# Designing an antibody Fv against a DUF1902 protein

The target is a DUF1902 domain-containing protein from Sphingomonadaceae.

Target sequence: MAAFRICFFNEIPDSTGHDHHCCQRSIEILEAADVEEAIALAIREFEELEKIARWDLHAHTYECAPLDMDI

Starting heavy (HC) and light (LC) variable domains, each numbered sequentially: VH: EVQLVESGGGVVQPGRSLRLSCAASGFTLSNNYSHWVRQAPGRGLEWVAVIIDARNETHYVDSVKGRFTISRDNSKNTLYLQMNSLRAEDTAVYFCASEVYLDGEPYVYWGQGTLVTVSS VL: DIQMTQSPSSLSASVGDRVTITCRASQSVGPLLNWYQQKPGKAPNLLIFATIFLQSGVPSRFSGSGSGTEFTLTISSLQPEDFAAYYCLQEKEFPYTFGQGTRLEIK

All structures and binding effects here are computed predictions, not experimental findings.

## The heavy chain and the target's loop

Does changing HC tyrosine 33 to arginine and HC tyrosine 101 to phenylalanine cost any binding? Yes, binding is predicted to fall. In the template, the best design so far, HC Tyr33 lies against target Arg54, Asp56 and Leu57 and hydrogen-bonds to Asp56, while HC Tyr101 covers target Lys51, Ile52 and Ala53. The variant has no reliable pose, but a positive charge beside target Arg54 may be unwelcome.

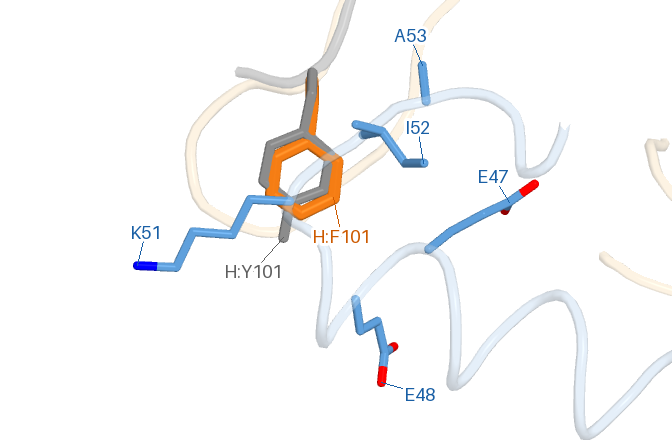
HC tyrosine 101 to phenylalanine, with the old side chain gray, the new one orange, and target residues including Lys51, Ile52 and Ala53 blue. Each close-up shows one of several predicted models, with close polar atoms joined by dashes; some don't hold up in repeat predictions, and the text doesn't count them.

## The light chain and the target's helix

How does LC leucine 32 to lysine compare with the template? It is predicted to do far worse. The leucine grazes target Ile43, Trp55 and Tyr62. The variant cannot be placed with confidence, and this greasy patch plausibly suits a charge poorly.

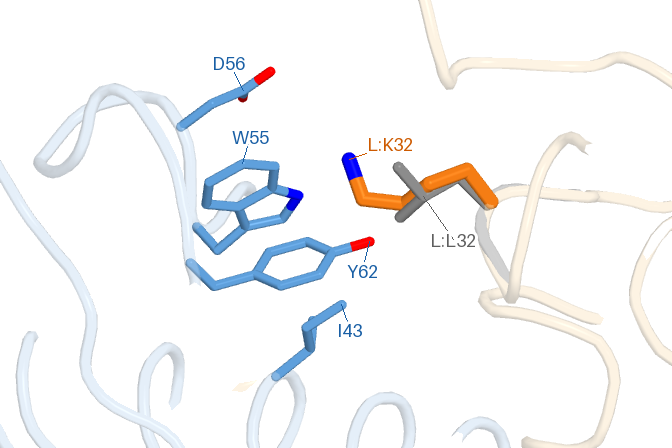
LC leucine 32 to lysine, overlaid on the template's pose near target Ile43, Trp55 and Tyr62.

Do LC phenylalanine 49 to proline and LC isoleucine 52 to valine make a gain-of-binding variant? No, the predicted loss is large. The original residues rest on target Arg44 and Ala40, respectively. No dependable pose emerges; proline may distort the framework, and valine has less reach.

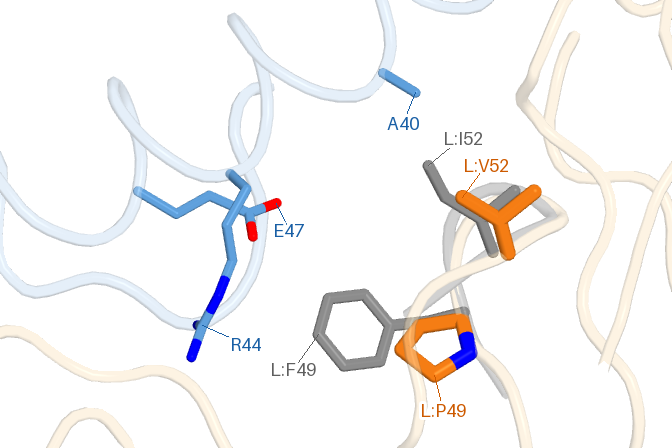
LC phenylalanine 49 to proline and isoleucine 52 to valine, overlaid on the template's pose near target Ala40 and Arg44.

Are LC leucine 32 to methionine and LC phenylalanine 53 to glutamate favourable? No, they are modelled as strongly unfavourable, with no settled pose. LC Phe53 lies across target Ala40, Leu41 and Arg44. Glutamate could pair with the arginine but would cover the two nonpolar residues poorly, though the methionine may also contribute.

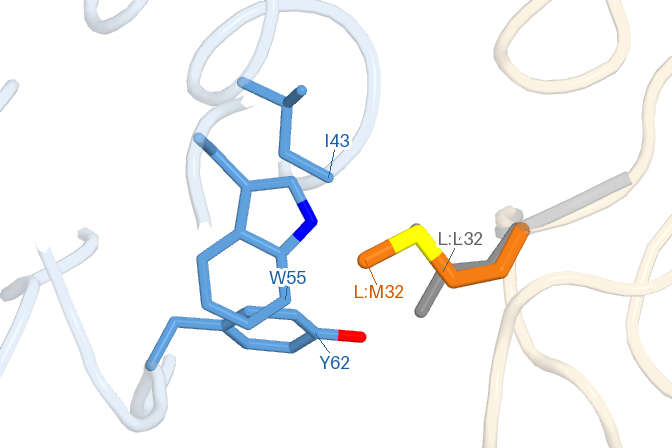
LC leucine 32 to methionine, overlaid on the template's pose near target Ile43, Trp55 and Tyr62.

Suppose we change HC glutamate 105 to aspartate, LC proline 31 to arginine, LC isoleucine 52 to tryptophan and LC phenylalanine 53 to leucine: is that an upgrade? No, a steep predicted downgrade. In the template, HC Glu105 forms a salt bridge with target Arg44, and LC Pro31 sits on target Ile39 and Ala40. Arginine and tryptophan may crowd the helix, but the variant's position is too uncertain to tell.

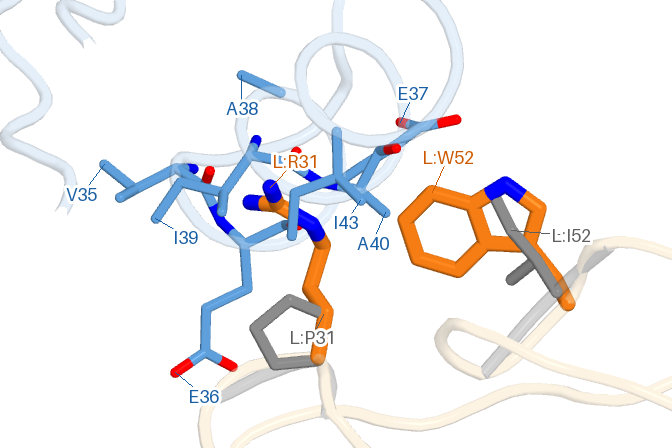
LC proline 31 to arginine and isoleucine 52 to tryptophan, overlaid on the template's pose near target Glu36, Ile39 and Ala40.

## Both chains across loop and helix

Is there a binding cost to HC arginine 55 to lysine with HC proline 106 to valine? No, predicted binding improves, and this becomes the template. The lysine keeps a hydrogen bond to the backbone of target Asp56 but gives up arginine's contacts with target Ala59 and His60. The valine holds target Ala53 and leaves target Arg44, which gains a hydrogen bond from the HC Gly104 backbone. That bond may help, though the contacts do not clearly explain the gain.

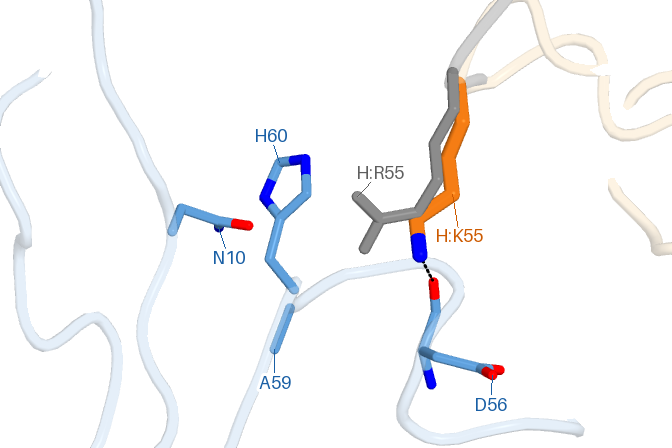
HC arginine 55 to lysine, with target Asp56, Ala59 and His60.

How does the design fare with HC histidine 35 to asparagine, HC tyrosine 101 to isoleucine, LC isoleucine 52 to valine and LC tyrosine 96 to arginine? It is predicted to fall far below the template, and its pose is unresolved. HC His35 only brushes target Arg54, but LC Tyr96 leans on it and hydrogen-bonds to it. Setting arginine against arginine is one plausible cause among the four.

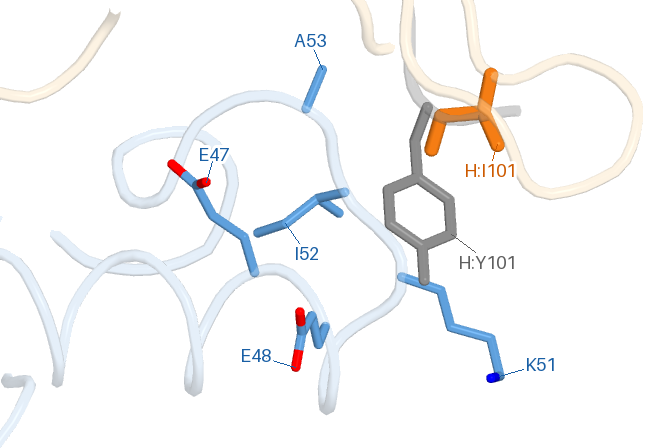
HC tyrosine 101 to isoleucine, overlaid on the template's pose near target Lys51, Ile52 and Ala53.

Should we count HC glutamate 99 to valine, LC proline 31 to arginine, LC phenylalanine 49 to glutamine and LC isoleucine 52 to glycine as a gain? No, modelled binding drops sharply, with no trustworthy pose. Valine cannot make HC Glu99's salt bridge to target Arg54, and glycine has no side chain to lay on target Ala40. Either could matter.

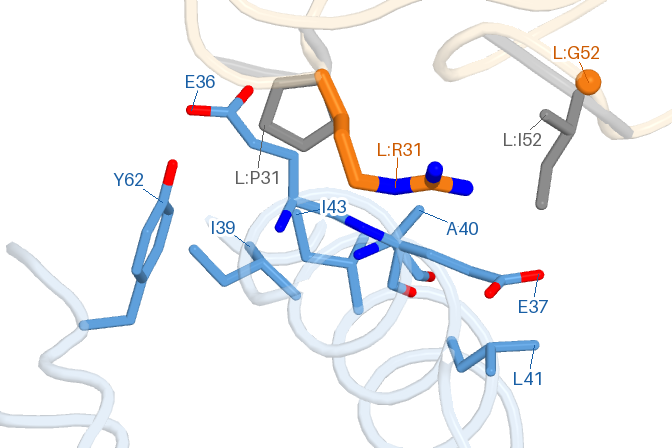
LC proline 31 to arginine and isoleucine 52 to glycine, overlaid on the template's pose near target Glu36, Ile39 and Ala40.

## The light chain's CDRs

Would LC leucine 32 to phenylalanine, phenylalanine 49 to tryptophan, alanine 50 to tyrosine and phenylalanine 53 to asparagine be favourable together? No, the prediction is very unfavourable. LC Ala50 just reaches target Ala40, so a ring there may not fit. Three side chains grow at once, which suggests crowding, though there is no firm pose to confirm it.

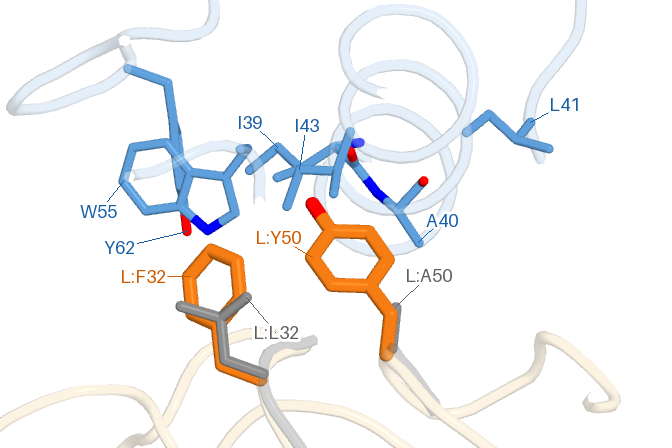
LC leucine 32 to phenylalanine and alanine 50 to tyrosine, overlaid on the template's pose near target Ala40, Ile43 and Tyr62.

Suppose we swap LC phenylalanine 53 to leucine alone: is that an upgrade? Yes, a predicted upgrade, and it becomes the template. Leucine stays on target Arg44 but releases Ala40 and Leu41, while LC Ala50 settles onto target Ala40. Target Arg44 loses its bonds to HC Gly104 and Glu105, and LC Pro31 slips off target Ala40. The smaller side chain may let the helix seat differently. Its earlier failure probably came from the accompanying substitutions.

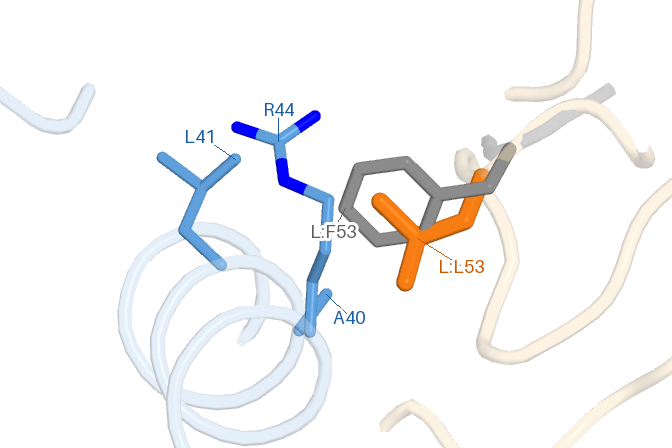
LC phenylalanine 53 to leucine, with target Ala40, Leu41 and Arg44.

Do LC isoleucine 52 to glutamate and LC tyrosine 96 to phenylalanine cost us binding? Yes, a great deal is predicted to go, and the pose becomes uncertain. LC Ile52 now touches target Glu37 as well as Ala40, so glutamate could be repelled. Phenylalanine lacks the hydroxyl that bonds to target Arg54.

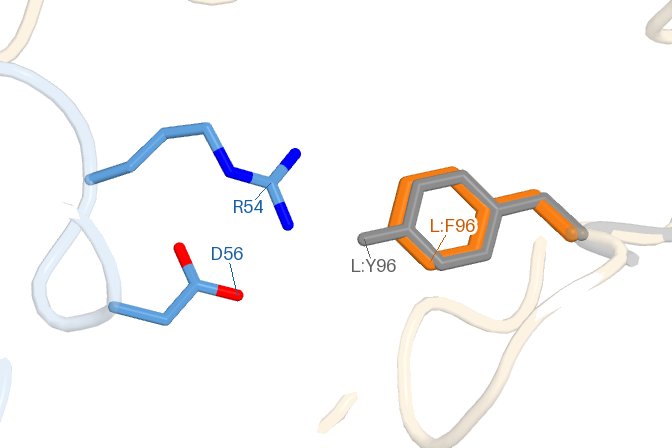
LC tyrosine 96 to phenylalanine, overlaid on the template's pose near target Arg54 and Asp56.

How does LC proline 31 to tyrosine measure up? It is expected to underperform the template badly. The proline fits against target Glu36 and Ile39, whereas the variant finds no convincing pose. Proline's compact shape and its stiffening of the loop may both matter.

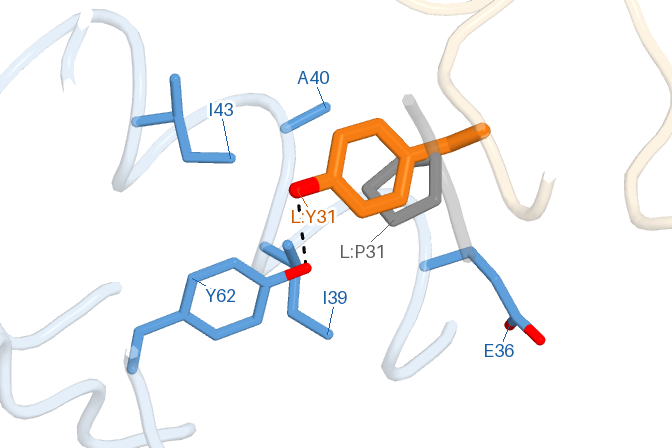
LC proline 31 to tyrosine, with target Glu36, Ile39 and Ala40.

Is LC leucine 32 to phenylalanine, on its own, a gain-of-binding variant? No, it loses predicted binding. The ring keeps leucine's contact with target Tyr62 and adds target Ile43. Extra contact does not explain a loss; perhaps leucine simply fits this space better.

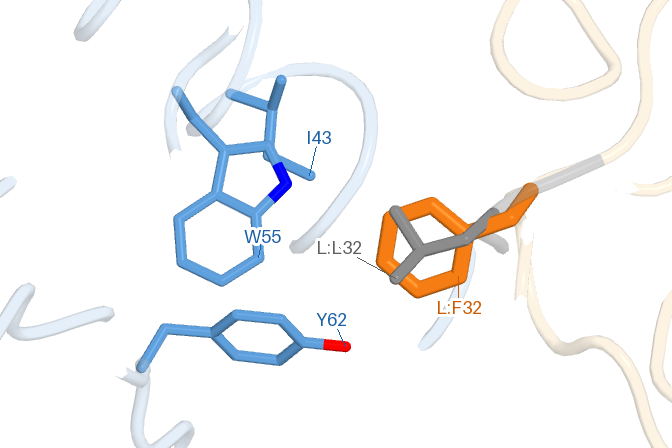
LC leucine 32 to phenylalanine, with target Ile43, Trp55 and Tyr62.

## HC position 33 and the light-chain contacts

Are HC tyrosine 33 to phenylalanine, HC valine 106 to proline, LC glycine 30 to serine and LC phenylalanine 49 to threonine favourable? Yes, they are predicted to be, and all four enter the template. HC Phe33 still covers target Arg54, Asp56 and Leu57, without the hydrogen bond to Asp56. The restored proline keeps target Ala53. The serine grazes target Tyr62 as well as Glu36, and the threonine drops a faint contact with target Glu47. These small shifts single out no cause.

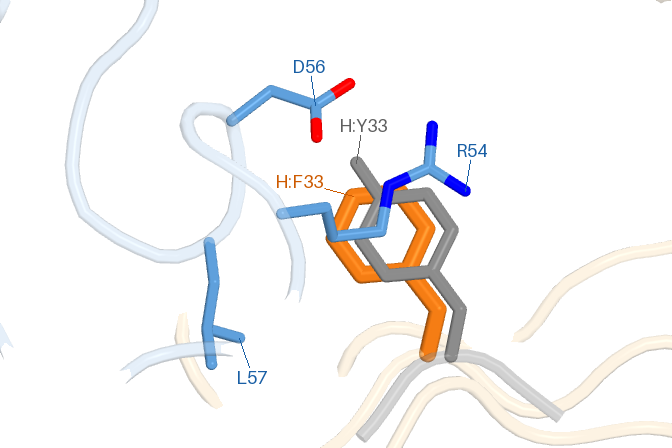
HC tyrosine 33 to phenylalanine, with target Arg54, Asp56 and Leu57.

What if we change HC phenylalanine 33 to isoleucine, LC proline 31 to alanine, LC leucine 32 to tyrosine and LC leucine 53 to aspartate: is that an upgrade? No, a large computed downgrade, with no clear pose. These positions meet the target's loop, Ile39, Tyr62, and Ala40 with Arg44, respectively. Losing the HC ring and putting charge beside target Ala40 are both plausible causes.

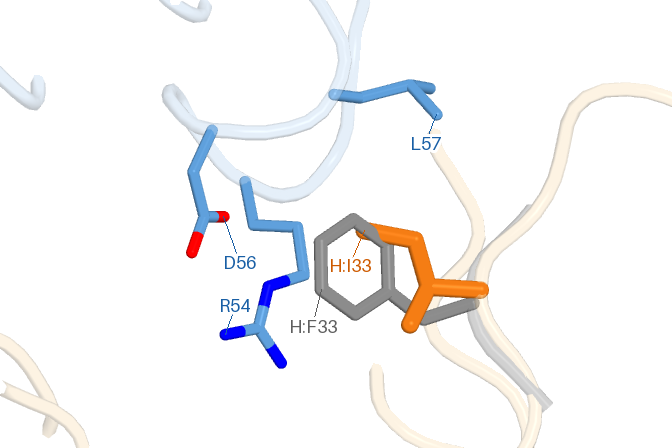
HC phenylalanine 33 to isoleucine, overlaid on the template's pose near target Arg54, Asp56 and Leu57.

Does HC phenylalanine 33 to leucine with LC leucine 53 to arginine cost any binding? Yes, the predicted cost is heavy, and the variant cannot be reliably positioned. Leucine lacks the flat face that covers target Arg54, Asp56 and Leu57, and the new arginine could repel target Arg44.

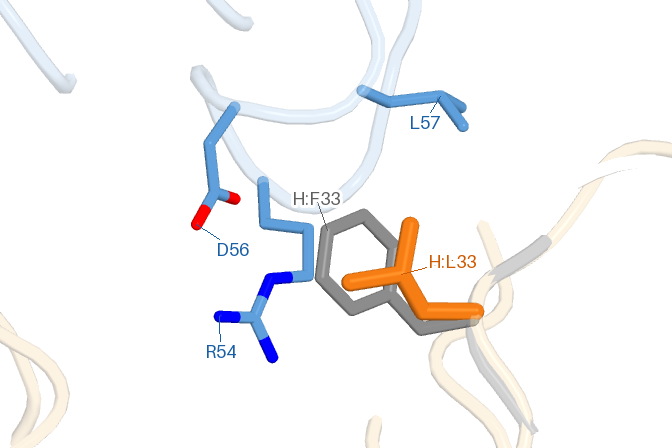
HC phenylalanine 33 to leucine, overlaid on the template's pose near target Arg54, Asp56 and Leu57.

## The whole interface

The best design carries HC Phe33 and Lys55 with LC Ser30, Thr49 and Leu53. It has a confidently modelled interface and is predicted to bind far better than the start.

Final sequences: VH: EVQLVESGGGVVQPGRSLRLSCAASGFTLSNNFSHWVRQAPGRGLEWVAVIIDAKNETHYVDSVKGRFTISRDNSKNTLYLQMNSLRAEDTAVYFCASEVYLDGEPYVYWGQGTLVTVSS VL: DIQMTQSPSSLSASVGDRVTITCRASQSVSPLLNWYQQKPGKAPNLLITATILLQSGVPSRFSGSGSGTEFTLTISSLQPEDFAAYYCLQEKEFPYTFGQGTRLEIK

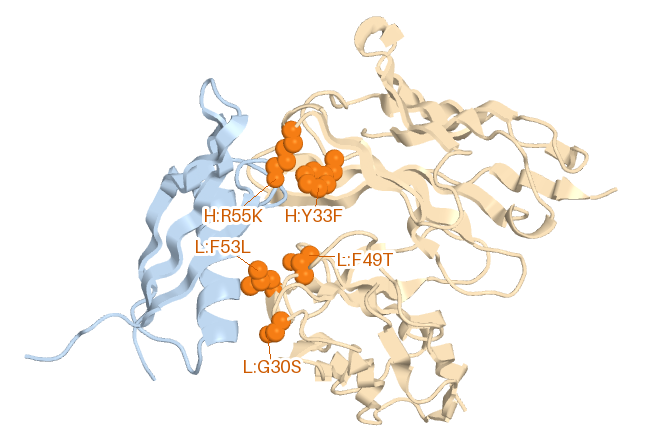
The final complex, with the target pale blue, the binder pale orange, and side chains that differ from the start as orange spheres.

On the target's loop, the predictions favor surrounding Arg54 with two acids, HC Glu99 and LC Glu91, and the hydroxyl of LC Tyr96. They favor a ring at HC 33, where the hydroxyl appears dispensable, and HC Tyr101 over target Lys51 to Ala53. HC Pro106 also covers target Ala53, and HC Lys55 bonds to the backbone of target Asp56 and Ala59. Much of this evidence comes from combined substitutions, and LC Glu91 is never varied.

Along the helix, they favor modest nonpolar side chains: LC Pro31 on target Ile39, and LC Ala50, Ile52 and Leu53 around target Ala40, with LC Leu32 on nearby target Tyr62. The salt bridge to target Arg44 appears expendable. They disfavor bulky rings at LC 31 and 32, charge at LC 32 and probably at LC 52 and 53, and probably any new positive charge facing target Arg54.